Side-chain choices in a minibinder against pseudouridine synthase

The starting design is a 65-residue minibinder that lays two helices against a pseudouridine synthase. All structures and binding effects described here, however reasonable they look, are computed and have not been measured.

Target sequence: MLNKQYTIEEPVVGLNNPISLRELLEKSWLLPKKYIHFLRIRENVKVNGTYQTMNSLVNNGDLVVMKFEGDEFRTAASNYVVDDSAALDVIFENQYLMVVNKPAGIKSHPNQANEAGTLMNFAAAYLAVTSQQPFMVHRIDQQTSGAVIIAKTPVVVPILDRLISSHQIKRSYVAIVDGQLAQSNGVIDADIGKDSDDPRKRKINGEQSQSARTHYQVVQSNWQHSLVKLELETGRTHQIRVHLASLGHPIVGDPLYNSTDVEDRMMLHGNELQLVLPFEGTIKKINVKYPDYFNQNIVHYSLN

Starting binder sequence: MTKEEKEEMMRRIDQSIRELLAMLEISHNAWKAGRITEAQNREIRAQLMDGVERAESALKWVGGD

The two are predicted to dock like this:
């Protein structure tokens, strides 16, 4: 076998009643059906030290051990170029994942073979110390700063994807925008697709558009600017930027959607993450401090 | 897309995944019974797994991320 193997060992917790092993794996732990298929046909799942069938009952305190041979994953090893030229700002870490604070101006991941200088390259350097590799879960735009979740094993990537899509992981942002919004809070529910006139841009109802929903709340406002909190229901490319621009209130410093602005830095920051931890199911609220320039601009634009 | 259309699409994709996994089990059982070779089973598995992965990606996109 050339594939890297992974073993997950976790106690069953949080059940009201005994349930089947299949229901635990699929519904409580959110494993994809393909992982459950291979755990069954390879007999690679044990409960309290012995293989159990998918219909077997499990309850709180049972110890479940799963073995993954590596070929269940598209790739068992991420193999990003290691880049230790910048420190990784790790806010939270456990055995399966970490939350890092991405600085503005840094891409989330490489677009070309052997590319360095991205967040994932710095994460590869960080995890290399313990012979681990980073796996991408989601991304934020190059000019966006703040919280990014990075998996330390491919096993939890689909779990985290499902937690994000079911809103059990909540991603919150803060932005400074032009002007004063008509509503102090609301939901921007508008499909986003490609801009046929500019391949770097997205627009409302563009080509191959997909549903997109952004919740917002105005925190502070004046004649010229507003400080806005945002929570993603979906995570489409440039979603917050396009949605706010579509209201007539583009983000200060946005190089694509705010052409009249003199600010060098885009005022969009992922400042809070409510995380549900895989397997144990506990909730972790993670706050990510504002960059200094963001705090300075809150004062500069009279939004304190 | 309406909520009803989104839910129907997700049901169809989920059914496709179930059908692909059922085919994986048929191939596995045929191999264990000696009706196909290990090389044949490996090739069938690779094709079906690609289908499962595409369907799972479609579920993610329909689900909003």
């Amino acid at each position: 076998m050339l594939n890297k193997q992974y073993t997950i060992e976790e106690p069953v917790v949080g059940l009201n009643n005994p349930i089947s092993l299949r229901e635990l794996l699929e519904k409580s732990w959110l494993l994809p059906k393909k992982y459950i298929h291979f755990l069954r046909i390879r007999e690679n799942v044990k409960v309290n030290g012995t293989y159990q069938t998918m219909n077997s009952l499990v309850n709180n305190g049972d110890l479940v051990v799963m073995k993954f041979e590596g070929d269940e994953f598209r790739t068992a090893a991420s193999n990003y170029v290691v880049d230790d030229s910048a420190a990784l700002d790790v806010i939270f870490e456990n055995q399966y994942l970490m939350v890092v604070n991405k600085p503005a101006g840094i891409k989330s991941h490489p677009n070309q073979a052997n590319e360095a200088g991205t967040l994932m390259n710095f994460a590869a350097a960080y995890l290399a110390v313990t012979s681990q590799q980073p796996f991408m879960v989601h991304r934020i735009d190059q000019q966006t700063s703040g919280a990014v979740i990075i998996a330390k094993t491919p096993v939890v990537v689909p779990i985290l994807d499902r937690l994000i899509s079911s809103h059990q992981i909540k991603r919150s942002y803060v932005a400074i925008v032009d002007g004063q919004l008509a509503q102090s809070n609301g939901v921007i529910d508008a499909d986003i697709g490609k801009d046929s006139d500019d391949p770097r841009k997205r627009k409302i109802n563009g080509e191959q558009s997909q549903s997109a929903r952004t919740h917002y709340q105005v925190v502070q406002s004046n004649w010229q600017h507003s400080l806005v909190k945002l929570e993603l229901e979906t995570g489409r490319t440039h979603q917050i930027r396009v949605h706010l621009a579509s209201l007539g209130h583009p983000i200060v410093g946005d190089p694509l959607y705010n052409s009249t602005d003199v600010e060098d830095r885009m005022m969009l920051h992922g400042n809070e993450l409510q995380l549900v931890l895989p397997f144990e199911g506990t909730i972790k609220k993670i706050n990510v401090k504002y960059p200094d320039y963001f705090n300075q601009n809150i004062v500069h634009y009279s939004l304190n | 897309m309406t909520k009803e259309e989104k839910e129907e699409m997700m049901r169809r994709i989920d059914q496709s995944i179930r059908e692909l996994l059922a085919m994986l089990e048929i191939s596995h059982n045929a191999w264990k019974a000696g009706r196909i070779t290990e090389a044949q089973n490996r090739e069938i598995r690779a094709q079906l797994m690609d289908g499962v992965e595409r369907a799972e990606s479609a579920l993610k996109w329909v689900g909003g991320d």

The binder's first helix runs along a helical, largely basic stretch of the target that includes Lys33, Lys34, His37, Arg40 and Ile41. Its second helix passes over target Phe38, Lys34 and the loop residue Arg74, and its C-terminal end reaches target Asp161 and Arg236. Each variant adds one mutation to the current lead, meaning the best design so far, and is compared with it.

With K60Y, in the second helix, predicted affinity falls. Binder Lys60 rests against target Asp161 and forms a salt bridge with it, whereas the tyrosine cannot be placed reliably. Losing the charge pair may be the cost, but the uncertain placement makes that tentative. The starting design remains the current lead.

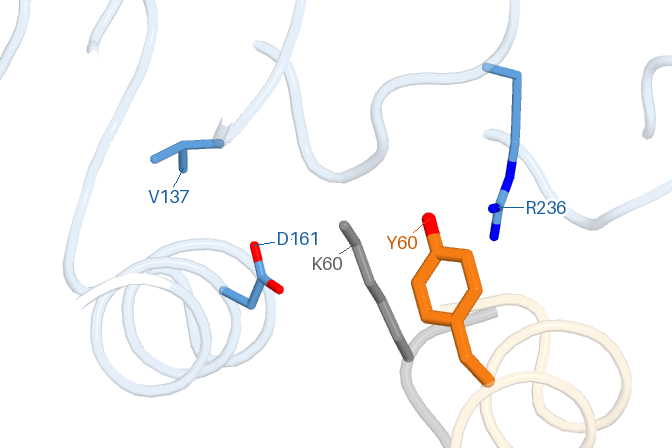
The K60Y site with target Val137, Asp161 and Arg236, showing the old side chain in gray, the new one in orange and target residues in blue. Each close-up shows one of several predicted models, with close polar atoms joined by dashes; the discussion ignores those that don't recur across predictions.

The E53F variant is predicted to bind far better and becomes the current lead. Glu53, on the binder's second helix, forms salt bridges with target Lys34 and Arg74. Phenylalanine gives these up to lie against the target loop of Glu72, Phe73 and Arg74, with a backbone hydrogen bond to Arg74. A broad ring probably suits this loop better than a carboxylate does. Elsewhere a few packing contacts go, while hydrogen bonds appear from binder Ser57 to target Arg74 and from binder His28 to the backbone of target Ile41.

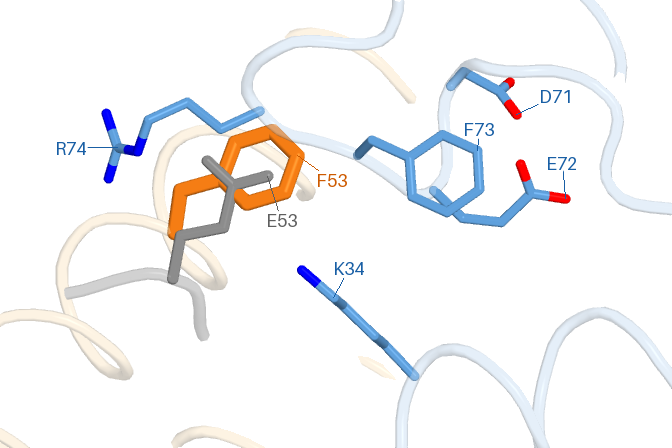
E53F beside target Lys34, Asp71, Glu72, Phe73 and Arg74.

Computed binding goes up sharply with R18D, and this first-helix mutation is carried forward. Binder Arg18 holds a positive charge close to that of target Lys33. Aspartate still touches the lysine and now forms a salt bridge with it, so the likely explanation is that repulsion has become attraction. Binder Asp65 also gains a salt bridge to target Arg236.

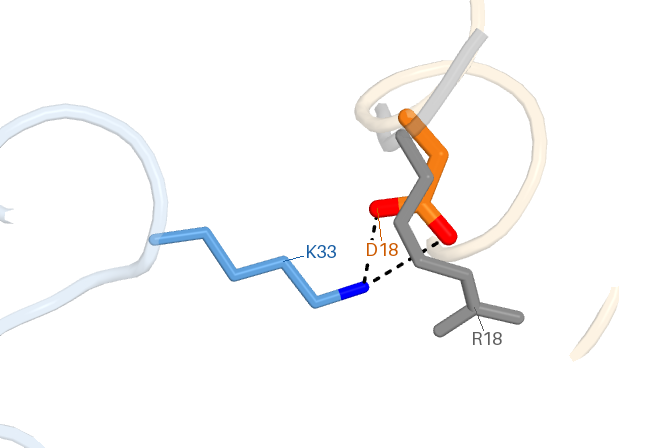
R18D next to target Lys33.

At the same position, D18Q makes the design much less likely to bind, by the model. Neutral glutamine loses the salt bridge and only grazes target Lys33. Taken with the arginine result, this suggests that the negative charge itself matters here, and the binder keeps Asp18.

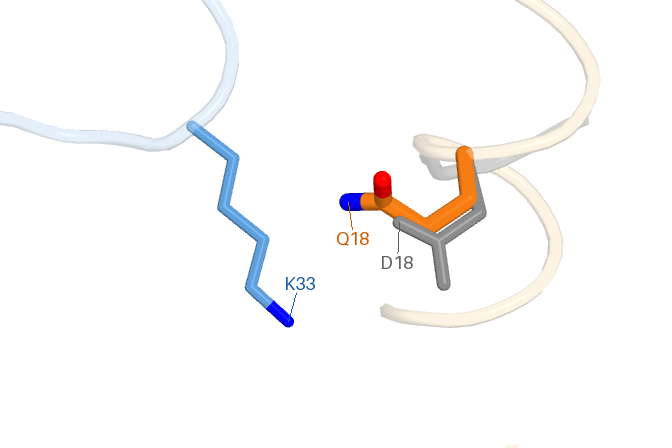
D18Q next to target Lys33.

Predicted affinity falls steeply with F53L. In the current lead, Phe53 contacts target Lys34, Glu72, Phe73 and Arg74, but leucine holds on to Arg74 alone. Being hydrophobic is apparently not enough, since the smaller, branched side chain does not span the loop as the flat ring does. Phenylalanine stays.

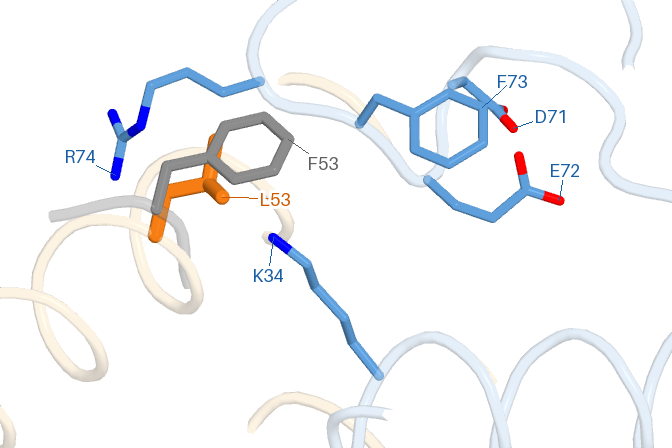
F53L with target Lys34 and the loop from Asp71 to Arg74.

The first-helix mutation L24I is predicted to bind better and joins the current lead. Binder Leu24 only brushes target His37 and Phe38, while isoleucine settles against Phe38. The two side chains are the same size but branch at different carbons, so the gain plausibly comes from shape. Binder Ile17 also picks up contact with target Lys33, and binder Glu25 with target His37.

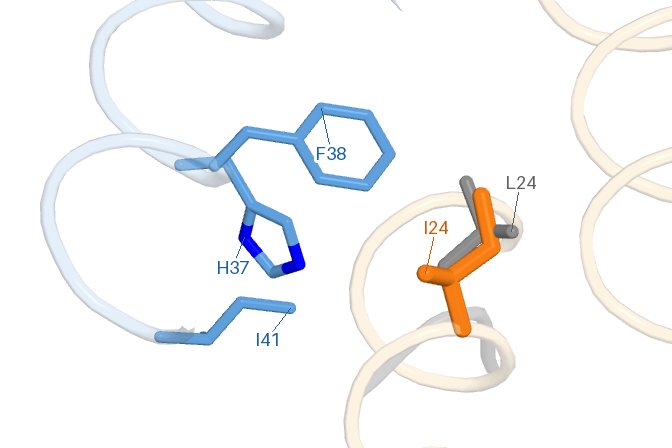
L24I among target His37, Phe38 and Ile41.

D14V sends computed binding down a long way and is set aside. Asp14, on the binder's first helix, is another salt-bridge partner of target Lys33, and valine makes no lasting contact with the target. Binder Ile17 also leaves Lys33, and binder Lys60 loses its bridge to target Asp161. The missing charge at position 14 is the simplest explanation.

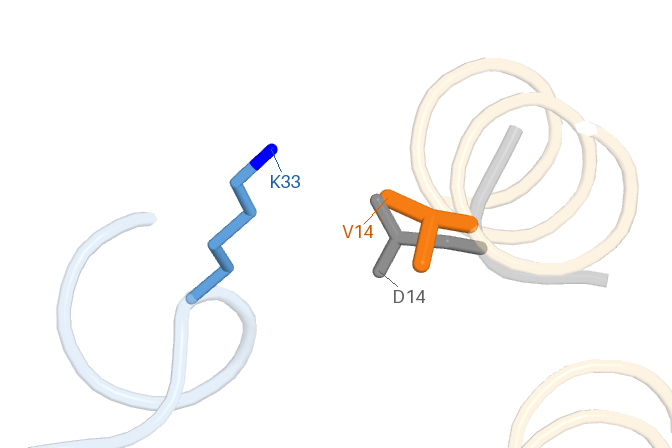
D14V shown with target Lys33.

With D65M, at the binder's C-terminus, predicted affinity rises, and the variant becomes the current lead. Asp65 by now has only glancing contact with target Ser165 and Arg236, and methionine has just as little with target Gln210. Binder Gly64 trades a hydrogen bond to target Arg236 for one to the backbone of target Ser211, and the bridge from binder Lys60 to target Asp161 is lost. The tail may sit better this way, but methionine's own contacts do not explain the gain.

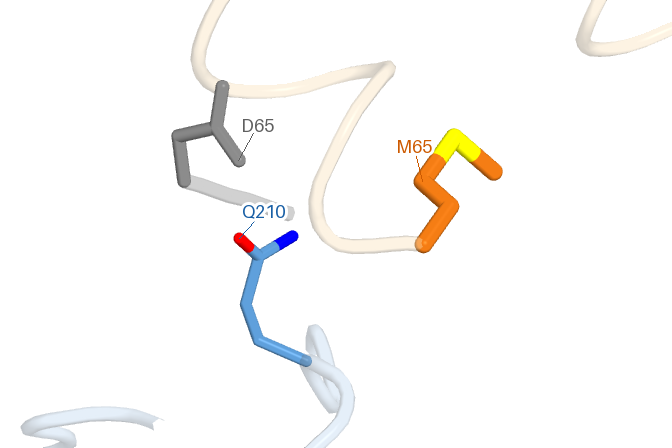
D65M near target Gln210, with the old binder laid onto the new pose.

The D14Y variant is predicted to bind worse, so the aspartate is retained. Like valine, tyrosine gives up the salt bridge to target Lys33 and finds no stable contact in return. Binder Ile17 and Asp18 also stop packing against that lysine. Two very different neutral side chains both fall short, which again points to charge.

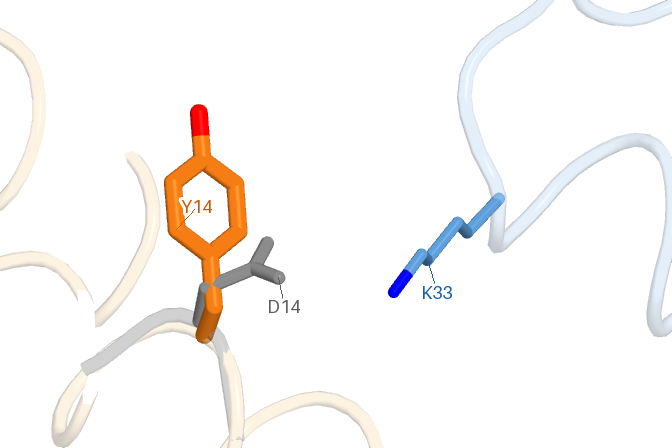
D14Y shown with target Lys33.

L21I leaves the design less likely to bind, by the model, and is dropped. Leu21, in the binder's first helix, nestles among target Lys33, Lys34 and His37 and has a backbone hydrogen bond to His37. Isoleucine keeps the same neighbors but lacks that bond, and binder His28 loses contact with target Arg42. Branching close to the backbone may shift how the helix sits here.

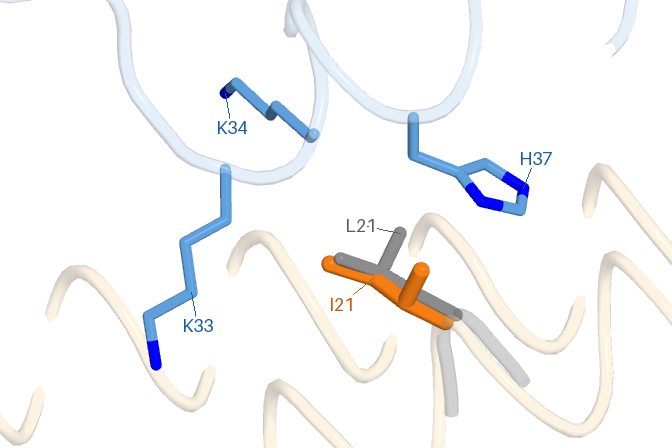
L21I among target Lys33, Lys34 and His37.

For L21F, the fall in predicted affinity is large, and leucine stays. The ring touches the same target residues, again without the hydrogen bond to His37. Binder Met49 and Phe53 gain contact with target Lys34, but binder Ile17 and Asp18 no longer pack against target Lys33. The extra bulk seems to disturb a site that fits leucine's shape.

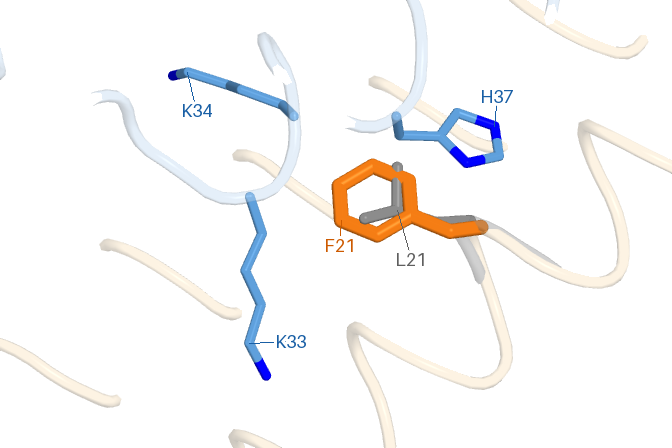
L21F among target Lys33, Lys34 and His37.

Computed binding goes down with E25D, which is not kept. From the binder's first helix, Glu25 lies along target His37 and Ile41 and forms a salt bridge with target Arg40. Aspartate has the same charge but is one carbon shorter and scarcely reaches any of them, so length appears to matter. The contact between binder His28 and target Arg42 also goes.

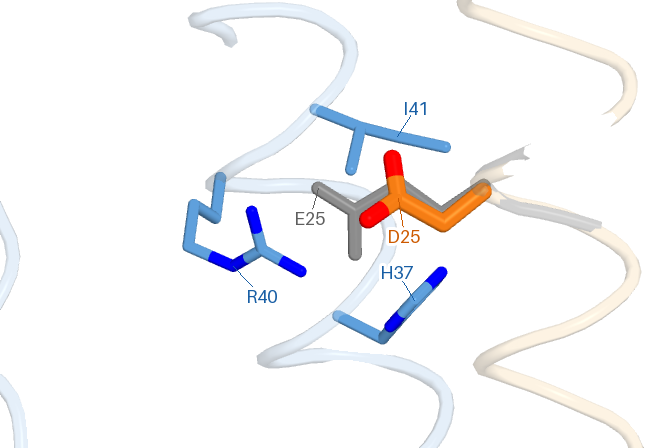
E25D with target His37, Arg40 and Ile41.

The E25M variant is also predicted to bind worse. Methionine is long enough to touch target Ile41, but it loses target His37 and cannot pair with Arg40, and binder His28 again parts from target Arg42. The position probably needs reach and negative charge together, and the current lead keeps its glutamate.

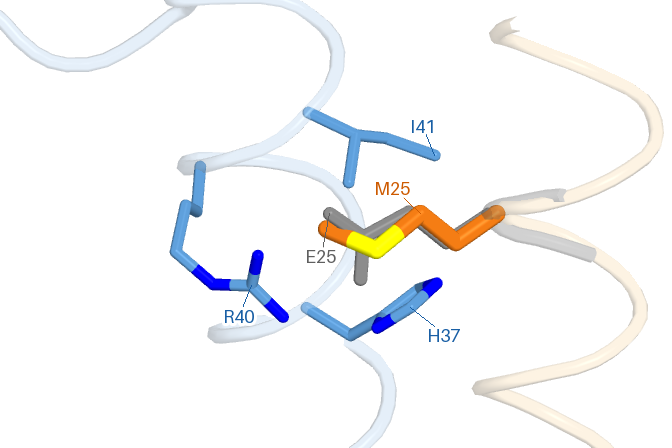
E25M with target His37, Arg40 and Ile41.

With D14E, predicted affinity is essentially unchanged. Glutamate preserves the salt bridge to target Lys33, although binder Asp18 stops packing against that residue. Either acid seems to serve at position 14, perhaps because a flexible lysine can meet both lengths. The current lead keeps Asp14.

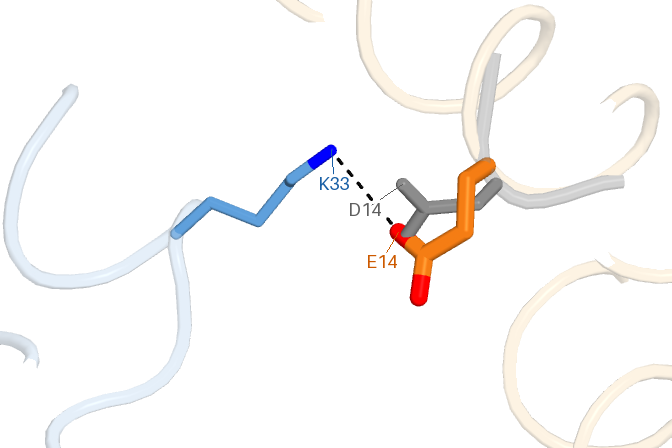
D14E shown with target Lys33.

The H28Y variant is about as likely to bind as the current lead, by the model, and is not adopted. At this first-helix position, histidine and tyrosine both hydrogen-bond to the backbone of target Ile41 and lean on Ile41 and Arg42. The two polar rings appear to do the same job.

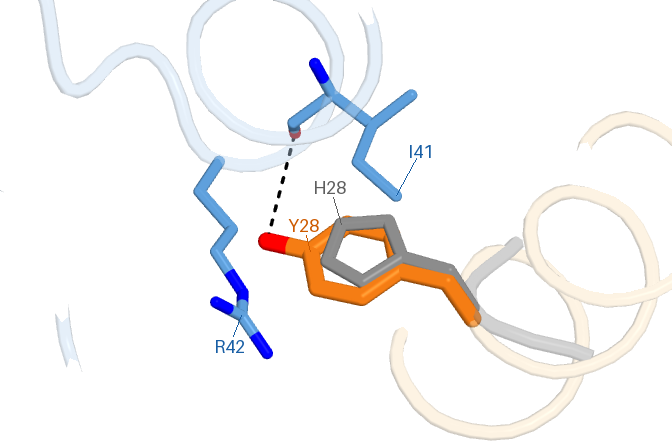
H28Y beside target Ile41 and Arg42.

Computed binding holds roughly level with G63K. Gly63, near the end of the binder's second helix, has no consistent contact with the target, and lysine merely skims target Ser165. The position seems to lie at the margin of the interface, and glycine remains.

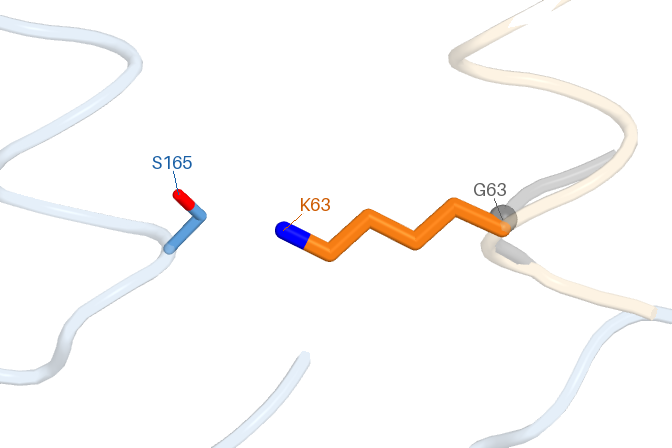
G63K near target Ser165.

The best design overall carries R18D, L24I, E53F and D65M. It is predicted to bind far better than the starting design, and its interface is modelled with confidence.

Final binder sequence: MTKEEKEEMMRRIDQSIDELLAMIEISHNAWKAGRITEAQNREIRAQLMDGVFRAESALKWVGGM

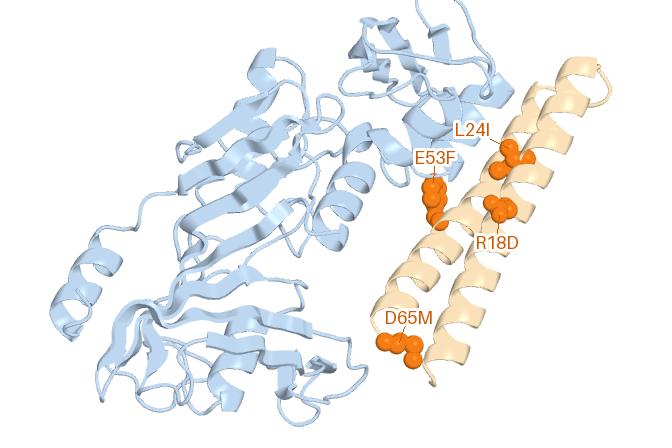
The whole final complex, with the target in pale blue, the binder in pale orange and the side chains that differ from the start as orange spheres.

Against this target, the predictions favor a first helix that meets basic residues with acids. That means aspartate or glutamate at binder position 14 and aspartate at 18, both facing target Lys33, and the longer glutamate at 25 to reach target Arg40. Between them, shape appears to count, with leucine preferred at binder position 21 and isoleucine at 24. Histidine and tyrosine serve about equally at 28.

On the second helix, the predictions favor an aromatic ring at binder position 53, spread across the target loop from Glu72 to Arg74. Binder Arg45, Met49, Glu56, Ser57, Trp61 and Gly64 also contact the target, though no variant tests them. Lysine is preferred to tyrosine at 60 and methionine to aspartate at 65, for less certain reasons. The choices to avoid, by the model, are neutral or positive side chains in place of the acids facing target Lys33, a beta-branched or bulky residue at 21, a short or uncharged one at 25, and one at 53 that does not cover the target's loop.